The starting design was a 69-residue minibinder directed at a gamma-glutamylcyclotransferase from Alphaproteobacteria. Every structure and outcome here reflects a computed view of the interface, and none was measured in a laboratory.

Target sequence: MRVPLYFAYGSNMDASAMAARCPRSRLIGRGRLAGYRTILMASGFVSVAPDRRMSVHGVLWDVAVGDVAALDRYEDVARGLYAKKNFAILREPVGSVHALTYVGGRPDLGAAPRGYFDGVIAAARAQALPGDYIDYLSGLPSIHQSGRRP

Starting binder sequence: SDKELQEYMQSLVDVFKQMGEVPEKDIKELEKAAKENDAAEFIKLAKEAGLENVFSKEQLKHLEKLAEQ

In silico complex, binder last:
């Protein structure tokens, strides 16, 4: 039985972490969610918000049914930290697919551990995401810390 | 293949739907072109709706090549 593709734009872009968490996963390639921007929630965890001008960059994984359960636990779906969505994801260099994506739910739930976002940046670099997108990500902690909305 | 092209155009319609703020009329016209496997009409409609900039340069070139067929 075929399982859905999974679009990762946060910590699960890290291939080592993903291999440990979802041992049957296979990296498909880079993708982007058009019409959204990456944000930091009050908790410090990443999410997405609508913005017609921008895209969220990340990677697509082929995952097994059992790996989805592991992802749901990691994303704390049961407590509402993240909610599951099915988004159309544009592939590199061409094409598009629908993929499971985790979107932030309760903004007050949990707190991202120290170094979490540095890990997201490192994973984005390791996956060779576009340099201007990585520059955008690098600026998010400054905006978040100021308490001002972008 | 025709199936792959049709699925690709339908996936692009889904991208436009999920972005929001695209008029329903434009979505319906794009869906019709995708169902009819008419890449030339699809590209024309996307340009008229101001959606050309959603594509990467590579994606647009790919669609334009398909439309020549």
């Amino acid at each position: 039985m075929r399982v859905p593709l999974y679009f990762a734009y946060g910590s699960n872009m890290d291939a080592s972490a993903m291999a440990a968490r979802c041992p049957r996963s296979r990296l498909i390639g880079r993708g982007r969610l058009a019409g959204y921007r990456t944000i930091l929630m009050a908790s410090g965890f990443v999410s997405v918000a609508p913005d017609r001008r921008m895209s969220v960059h990340g990677v697509l994984w082929d995952v097994a049914v059992g790996d989805v359960a592991a992802l749901d636990r990691y994303e704390d779906v049961a407590r509402g930290l993240y909610a599951k969505k099915n988004f159309a994801i544009l592939r590199e260099p061409v094409g598009s697919v629908h993929a499971l994506t985790y979107v932030g739910g309760r903004p007050d739930l949990g707190a991202a551990p120290r170094g979490y976002f540095d890990g997201v940046i490192a994973a984005a670099r390791a996956q060779a995401l576009p340099g201007d997108y990585i520059d955008y990500l690098s600026g998010l902690p400054s905006i978040h810390q100021s308490g001002r909305r972008p | 293949s025709d199936k792959e092209l049709q699925e690709y155009m339908q996936s692009l319609v889904d991208v436009f739907k999920q972005m929001g703020e695209v008029p329903e009329k434009d979505i319906k016209e794009l869906e019709k072109a995708a169902k009819e496997n008419d890449a030339a009409e699809f590209i024309k409609l996307a340009k008229e709706a101001g959606l050309e900039n959603v594509f990467s340069k590579e994606q647009l070139k790919h669609l334009e090549k398909l439309a020549e067929q």

The binder's first helix lay against the target's strands. Its Tyr8 rested on target Gly95, while Ser11 and Asp14 hydrogen-bonded to target Ser96 and His98. Binder Val15 covered target Ala88 and Leu90, Gln18 bonded to the backbone of Ala88, and Met19 touched Gly35. Further along the binder, the backbone of Val54 and the side chain of Gln59 bonded to target Arg32, and Gln59 and His62, in the fourth helix, leaned on target Val94.

The first step put isoleucine in place of Tyr8 and aspartate in place of Gln18, and the predicted effect was negative. No reliable binding arrangement emerged. Isoleucine lacks the ring that lay on target Gly95, and aspartate is shorter than glutamine and cannot donate a side-chain hydrogen bond, so either could have been responsible.

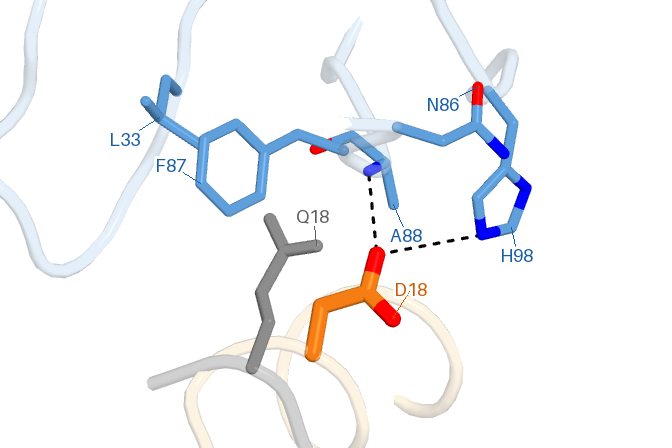
Aspartate in place of Gln18 near target Phe87 and Ala88, with the old side chain gray, the new one orange and target residues blue. Each close-up shows one of several predicted models, with close polar atoms joined by dashes; the text counts only contacts that most of the models share.

With leucine in place of Val15 and tyrosine in place of His62, the modelled interface improved. Both kept their predecessors' partners, target Ala88 and Leu90 for the leucine and Val94 for the tyrosine, although binder Gln59 lost its bond to target Arg32. Fuller coverage of nonpolar surface may explain the gain. This variant became the current lead.

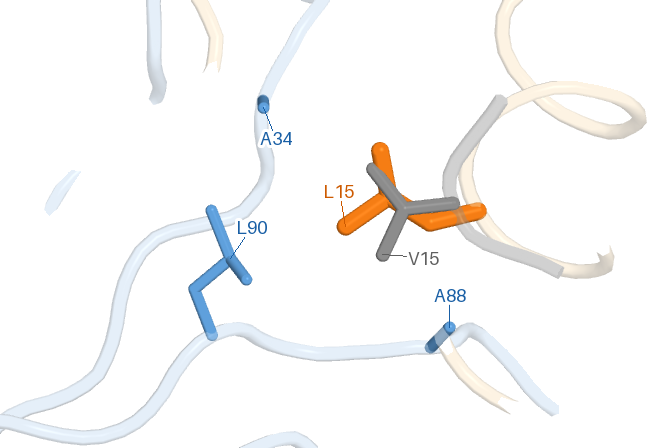
Leucine in place of Val15, with target Ala34, Ala88 and Leu90.

Phenylalanine in place of Leu12, with alanine in place of Leu15, gave a poorer predicted binder. The ring engaged target Leu90, which Leu12 had only grazed, but the small alanine no longer reached Ala88. Binder Ser11 and Asp14 also lost their bonds to target Ser96 and His98, suggesting that the helix had shifted.

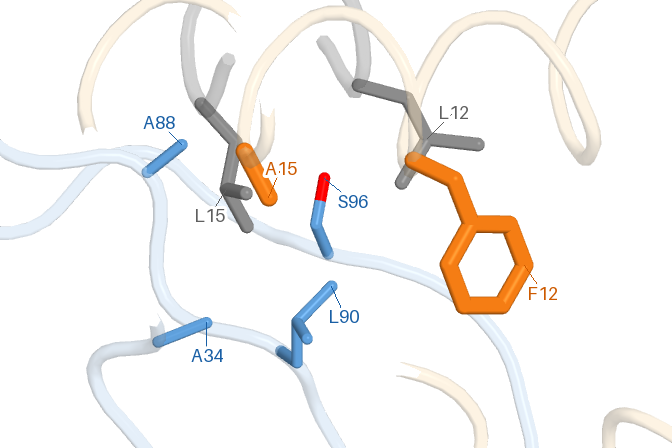
Alanine in place of Leu15 and phenylalanine in place of Leu12, near target Ala88, Leu90 and Ser96.

Next came glutamate in place of Leu15 and isoleucine in place of Leu51, computed to be strongly unfavorable. The binder could not be placed with confidence. Leu51, in a loop, had scarcely met target Arg52, so the likelier cause was a charge brought against nonpolar Ala88 and Leu90.

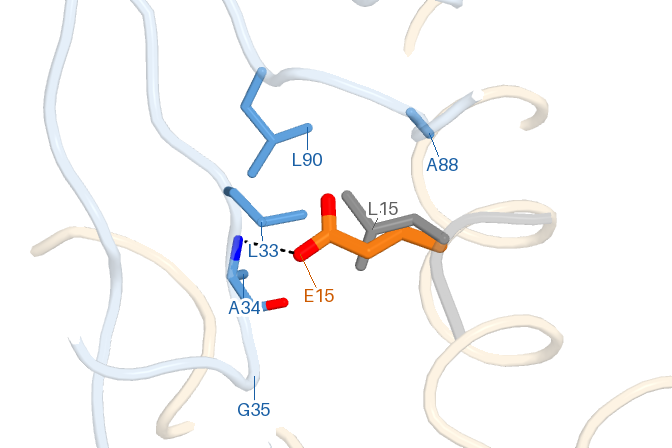
Glutamate in place of Leu15, among target Ala34, Ala88 and Leu90.

Glutamate in place of Leu12 and phenylalanine in place of Leu51 were expected to reduce affinity sharply. No dependable pose was found. Both leucines had only brushed the target, so their contacts explained little; they may have supported the binder's own fold.

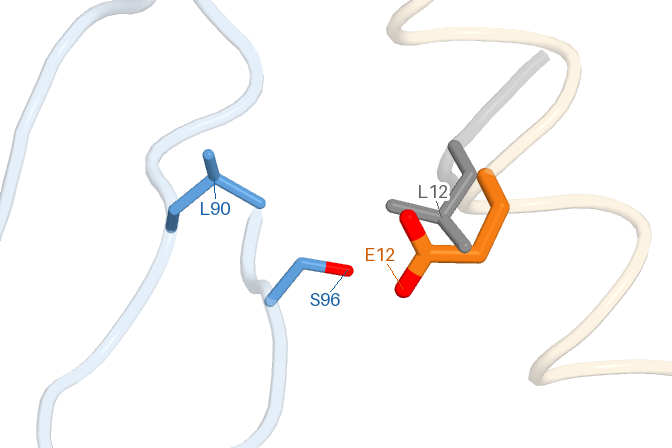
Glutamate in place of Leu12, beside target Leu90 and Ser96.

The following step put tyrosine in place of Met19 and leucine in place of Phe55, and the predicted effect was positive. Tyr19 kept the contact with target Gly35 and added packing and hydrogen bonds with Arg52, whose long side chain suits an aromatic neighbor. Leu55 reached target Leu90, whereas the phenylalanine had merely skimmed Arg32. Binder Tyr8 and Ser11 gained bonds to the target backbone, while Gln18 lost one to target Tyr36. Both substitutions were carried forward.

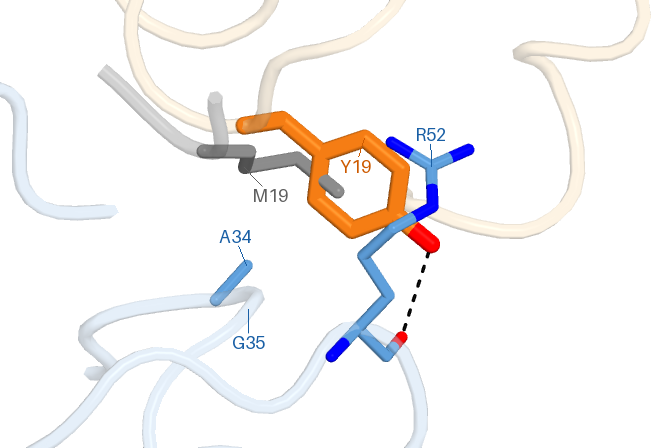
Tyrosine in place of Met19, with target Ala34, Gly35 and Arg52.

The modelled interface deteriorated with isoleucine in place of Leu15 and glutamine in place of Glu58. Ile15 added target Ile89 to its neighbors, and position 58, in the fourth helix, stayed on target Pro93. However, binder Tyr8 and Ser11 lost bonds to the backbone of target Gly95 and Ser96, which may have outweighed the extra packing.

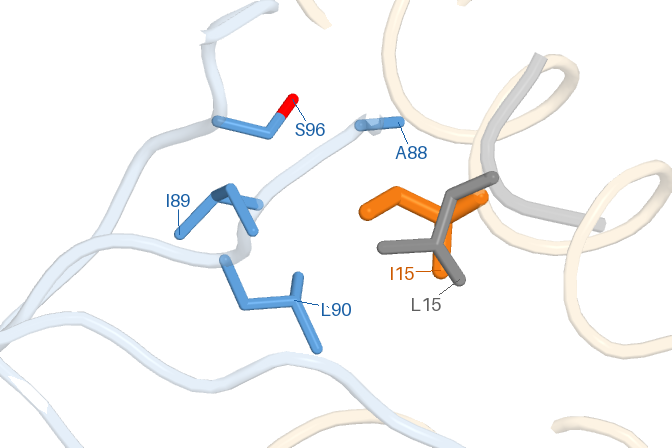
Isoleucine in place of Leu15, with target Ala88, Ile89 and Leu90.

Phenylalanine in place of Leu15 and aspartate in place of Glu58 made a much poorer predicted binder. Its position on the target was uncertain. The ring may have been too bulky for target Ala88 and Leu90, or the shorter acid may have lost Pro93.

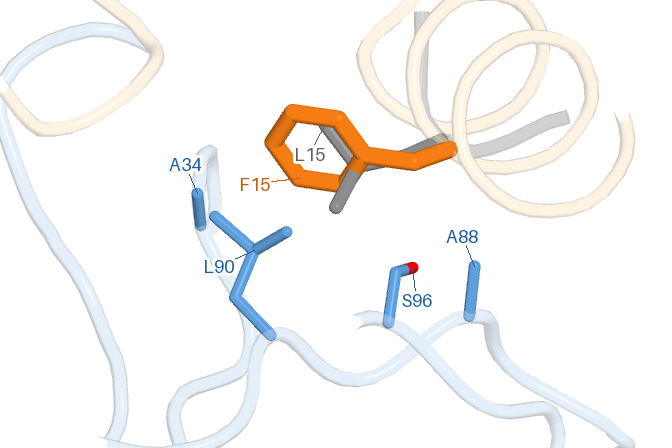
Phenylalanine in place of Leu15, facing target Ala88 and Leu90.

For glutamine in place of Leu12 and tryptophan in place of Gln59, the predicted effect was strongly negative. No convincing complex formed. In the current lead, Leu12 lay on target Ser96 and Gln59 bonded to the backbone of Arg91 and Gly95, a fit that a bulky indole would probably struggle to copy.

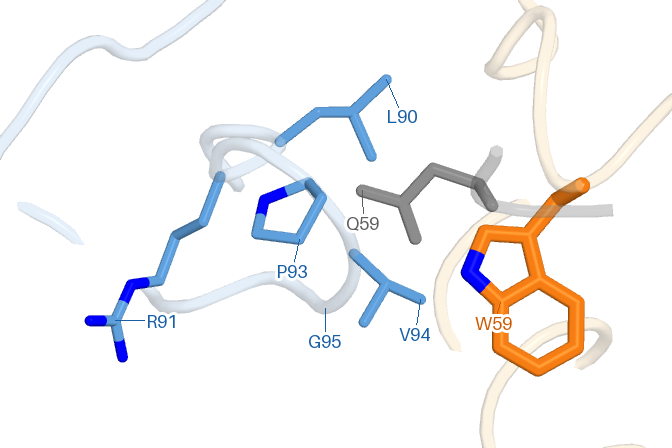
Tryptophan in place of Gln59, beside target Arg91, Val94 and Gly95.

Isoleucine in place of Gln18, together with phenylalanine in place of Tyr19, was computed to be highly unfavorable. The binder had no settled pose. The pair removed the amide and hydroxyl that had bonded to the backbone of target Ala88 and Arg52, plausibly leaving those groups without partners.

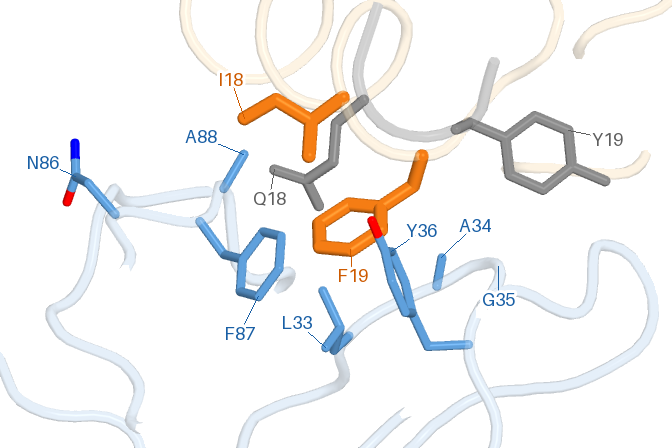
Isoleucine in place of Gln18 and phenylalanine in place of Tyr19, overlaid on the earlier pose near target Gly35, Phe87 and Ala88.

Lysine in place of Val54 and aspartate in place of Gln59 were expected to reduce affinity greatly. Placement was again unreliable. Val54 had held target Arg32 through its backbone, and lysine may have been repelled there. Aspartate, for its part, could not donate hydrogen bonds as Gln59 could.

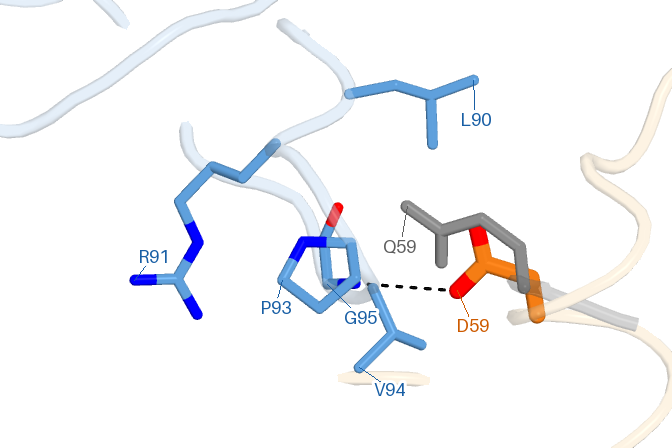
Aspartate in place of Gln59, near target Arg91, Val94 and Gly95.

With aspartate in place of Leu55 and serine in place of Gln59, the modelled interface deteriorated severely. No trustworthy arrangement remained. A charge replaced the nonpolar partner of target Leu90, and serine was probably too short to bridge Arg91 and Gly95.

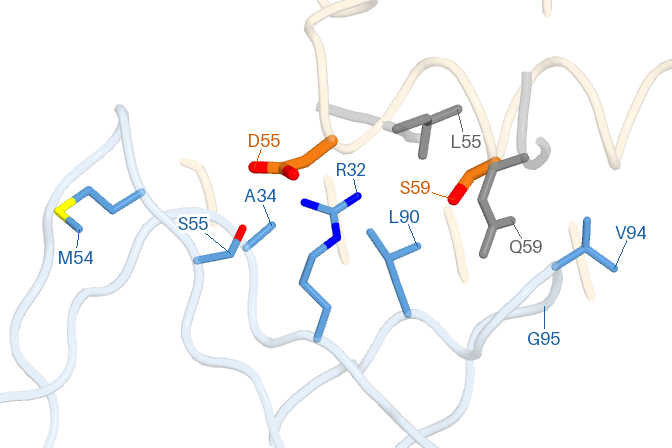
Aspartate in place of Leu55 and serine in place of Gln59, overlaid on the earlier pose near target Arg32, Leu90 and Val94.

Phenylalanine in place of Tyr8 and tryptophan in place of Tyr19 yielded a far poorer predicted binder. The new rings kept their packing, but the bonds to target Gly95 and Arg52 disappeared. Binder Ser11 also lost contacts with target Ser96 and Val97. New contacts from binder Gln59 to target Arg32 and Leu90 apparently did not compensate.

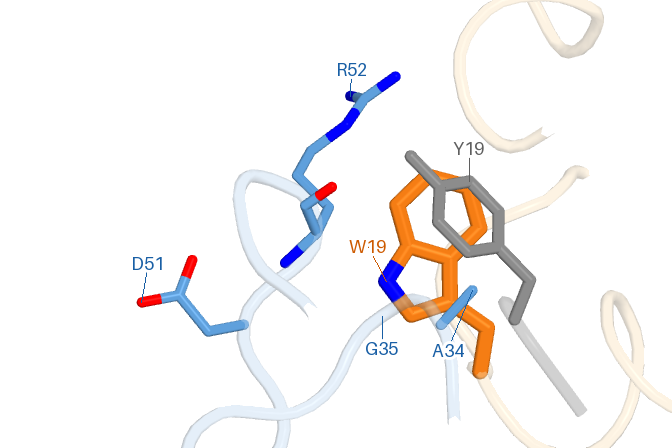
Tryptophan in place of Tyr19, with target Gly35 and Arg52.

The predicted effect of asparagine in place of Gly20 and histidine in place of Tyr62 was markedly negative. His62 still met target Val94. Gly20, in a loop, had bonded through its backbone to target Arg52, whereas asparagine only brushed Pro50, perhaps because the turn needed glycine's flexibility. Binder Tyr8, Ser11 and Tyr19 each lost a bond too.

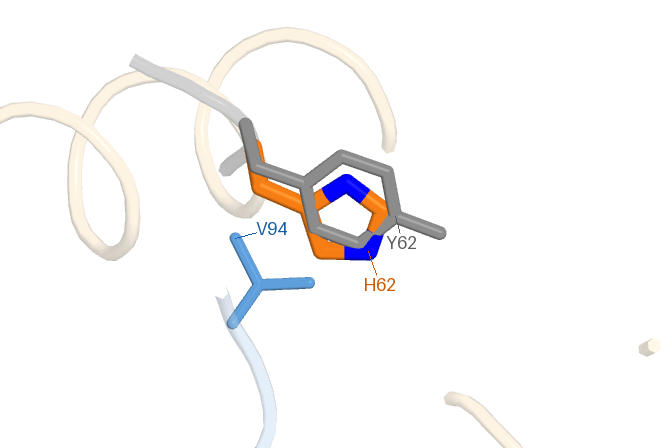
Histidine in place of Tyr62, beside target Val94.

Aspartate in place of Gln59, this time with methionine in place of Tyr62, was computed to be very unfavorable. The pose could not be resolved confidently. Both original residues had gripped target Val94, and losing the amide and the ring together may have released that loop.

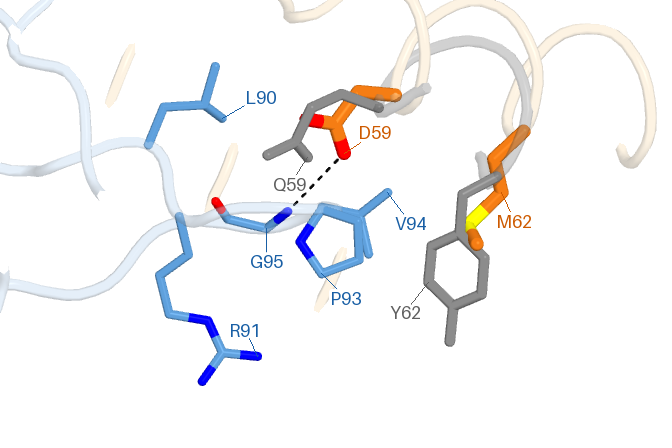
Aspartate in place of Gln59 and methionine in place of Tyr62, near target Arg91, Val94 and Gly95.

Valine in place of Leu15 and aspartate in place of Glu52 were expected to enhance affinity. Valine covered target Ala88 and Leu90 as leucine had, and binder position 52, in a loop, made no lasting target contact before or after. Binder Tyr8, Ser11 and Tyr19 each gave up a hydrogen bond, so the contacts did not explain the gain. Both substitutions were kept.

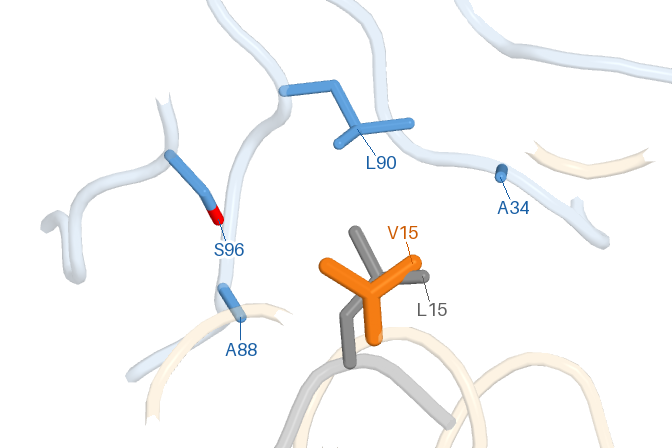
Valine in place of Leu15, with target Ala88 and Leu90.

That variant was the best overall, a far better predicted binder than the start, with a confidently modelled interface. It differed from the start at Tyr19, Asp52, Leu55 and Tyr62.

Final binder sequence: SDKELQEYMQSLVDVFKQYGEVPEKDIKELEKAAKENDAAEFIKLAKEAGLDNVLSKEQLKYLEKLAEQ

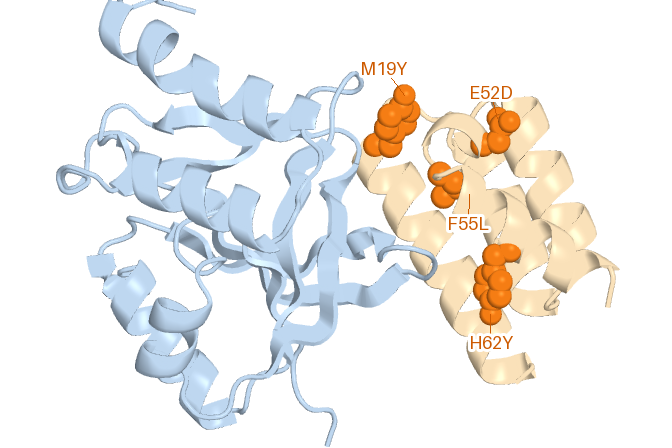
The final complex, with the target pale blue, the binder pale orange and side chains that differ from the start as orange spheres.

Because substitutions came in pairs, each position's preference remained an inference. The predictions favored valine or leucine at binder position 15 over target Ala88 and Leu90, with leucines at 12 and 55. They favored tyrosines at 8, 19 and 62, against target Gly95, Arg52 and Val94 respectively. Polar anchoring came from binder Ser11 and Asp14 on target Ser96 and His98, from glutamines at 18 and 59 on exposed target backbone, and from Gly20 and Glu21 at target Arg52, the latter through a salt bridge. The predictions argued against charges at binder positions 12, 15, 54 and 55, against alanine, isoleucine or an aromatic ring at 15, and against replacing Gly20 or either anchoring glutamine.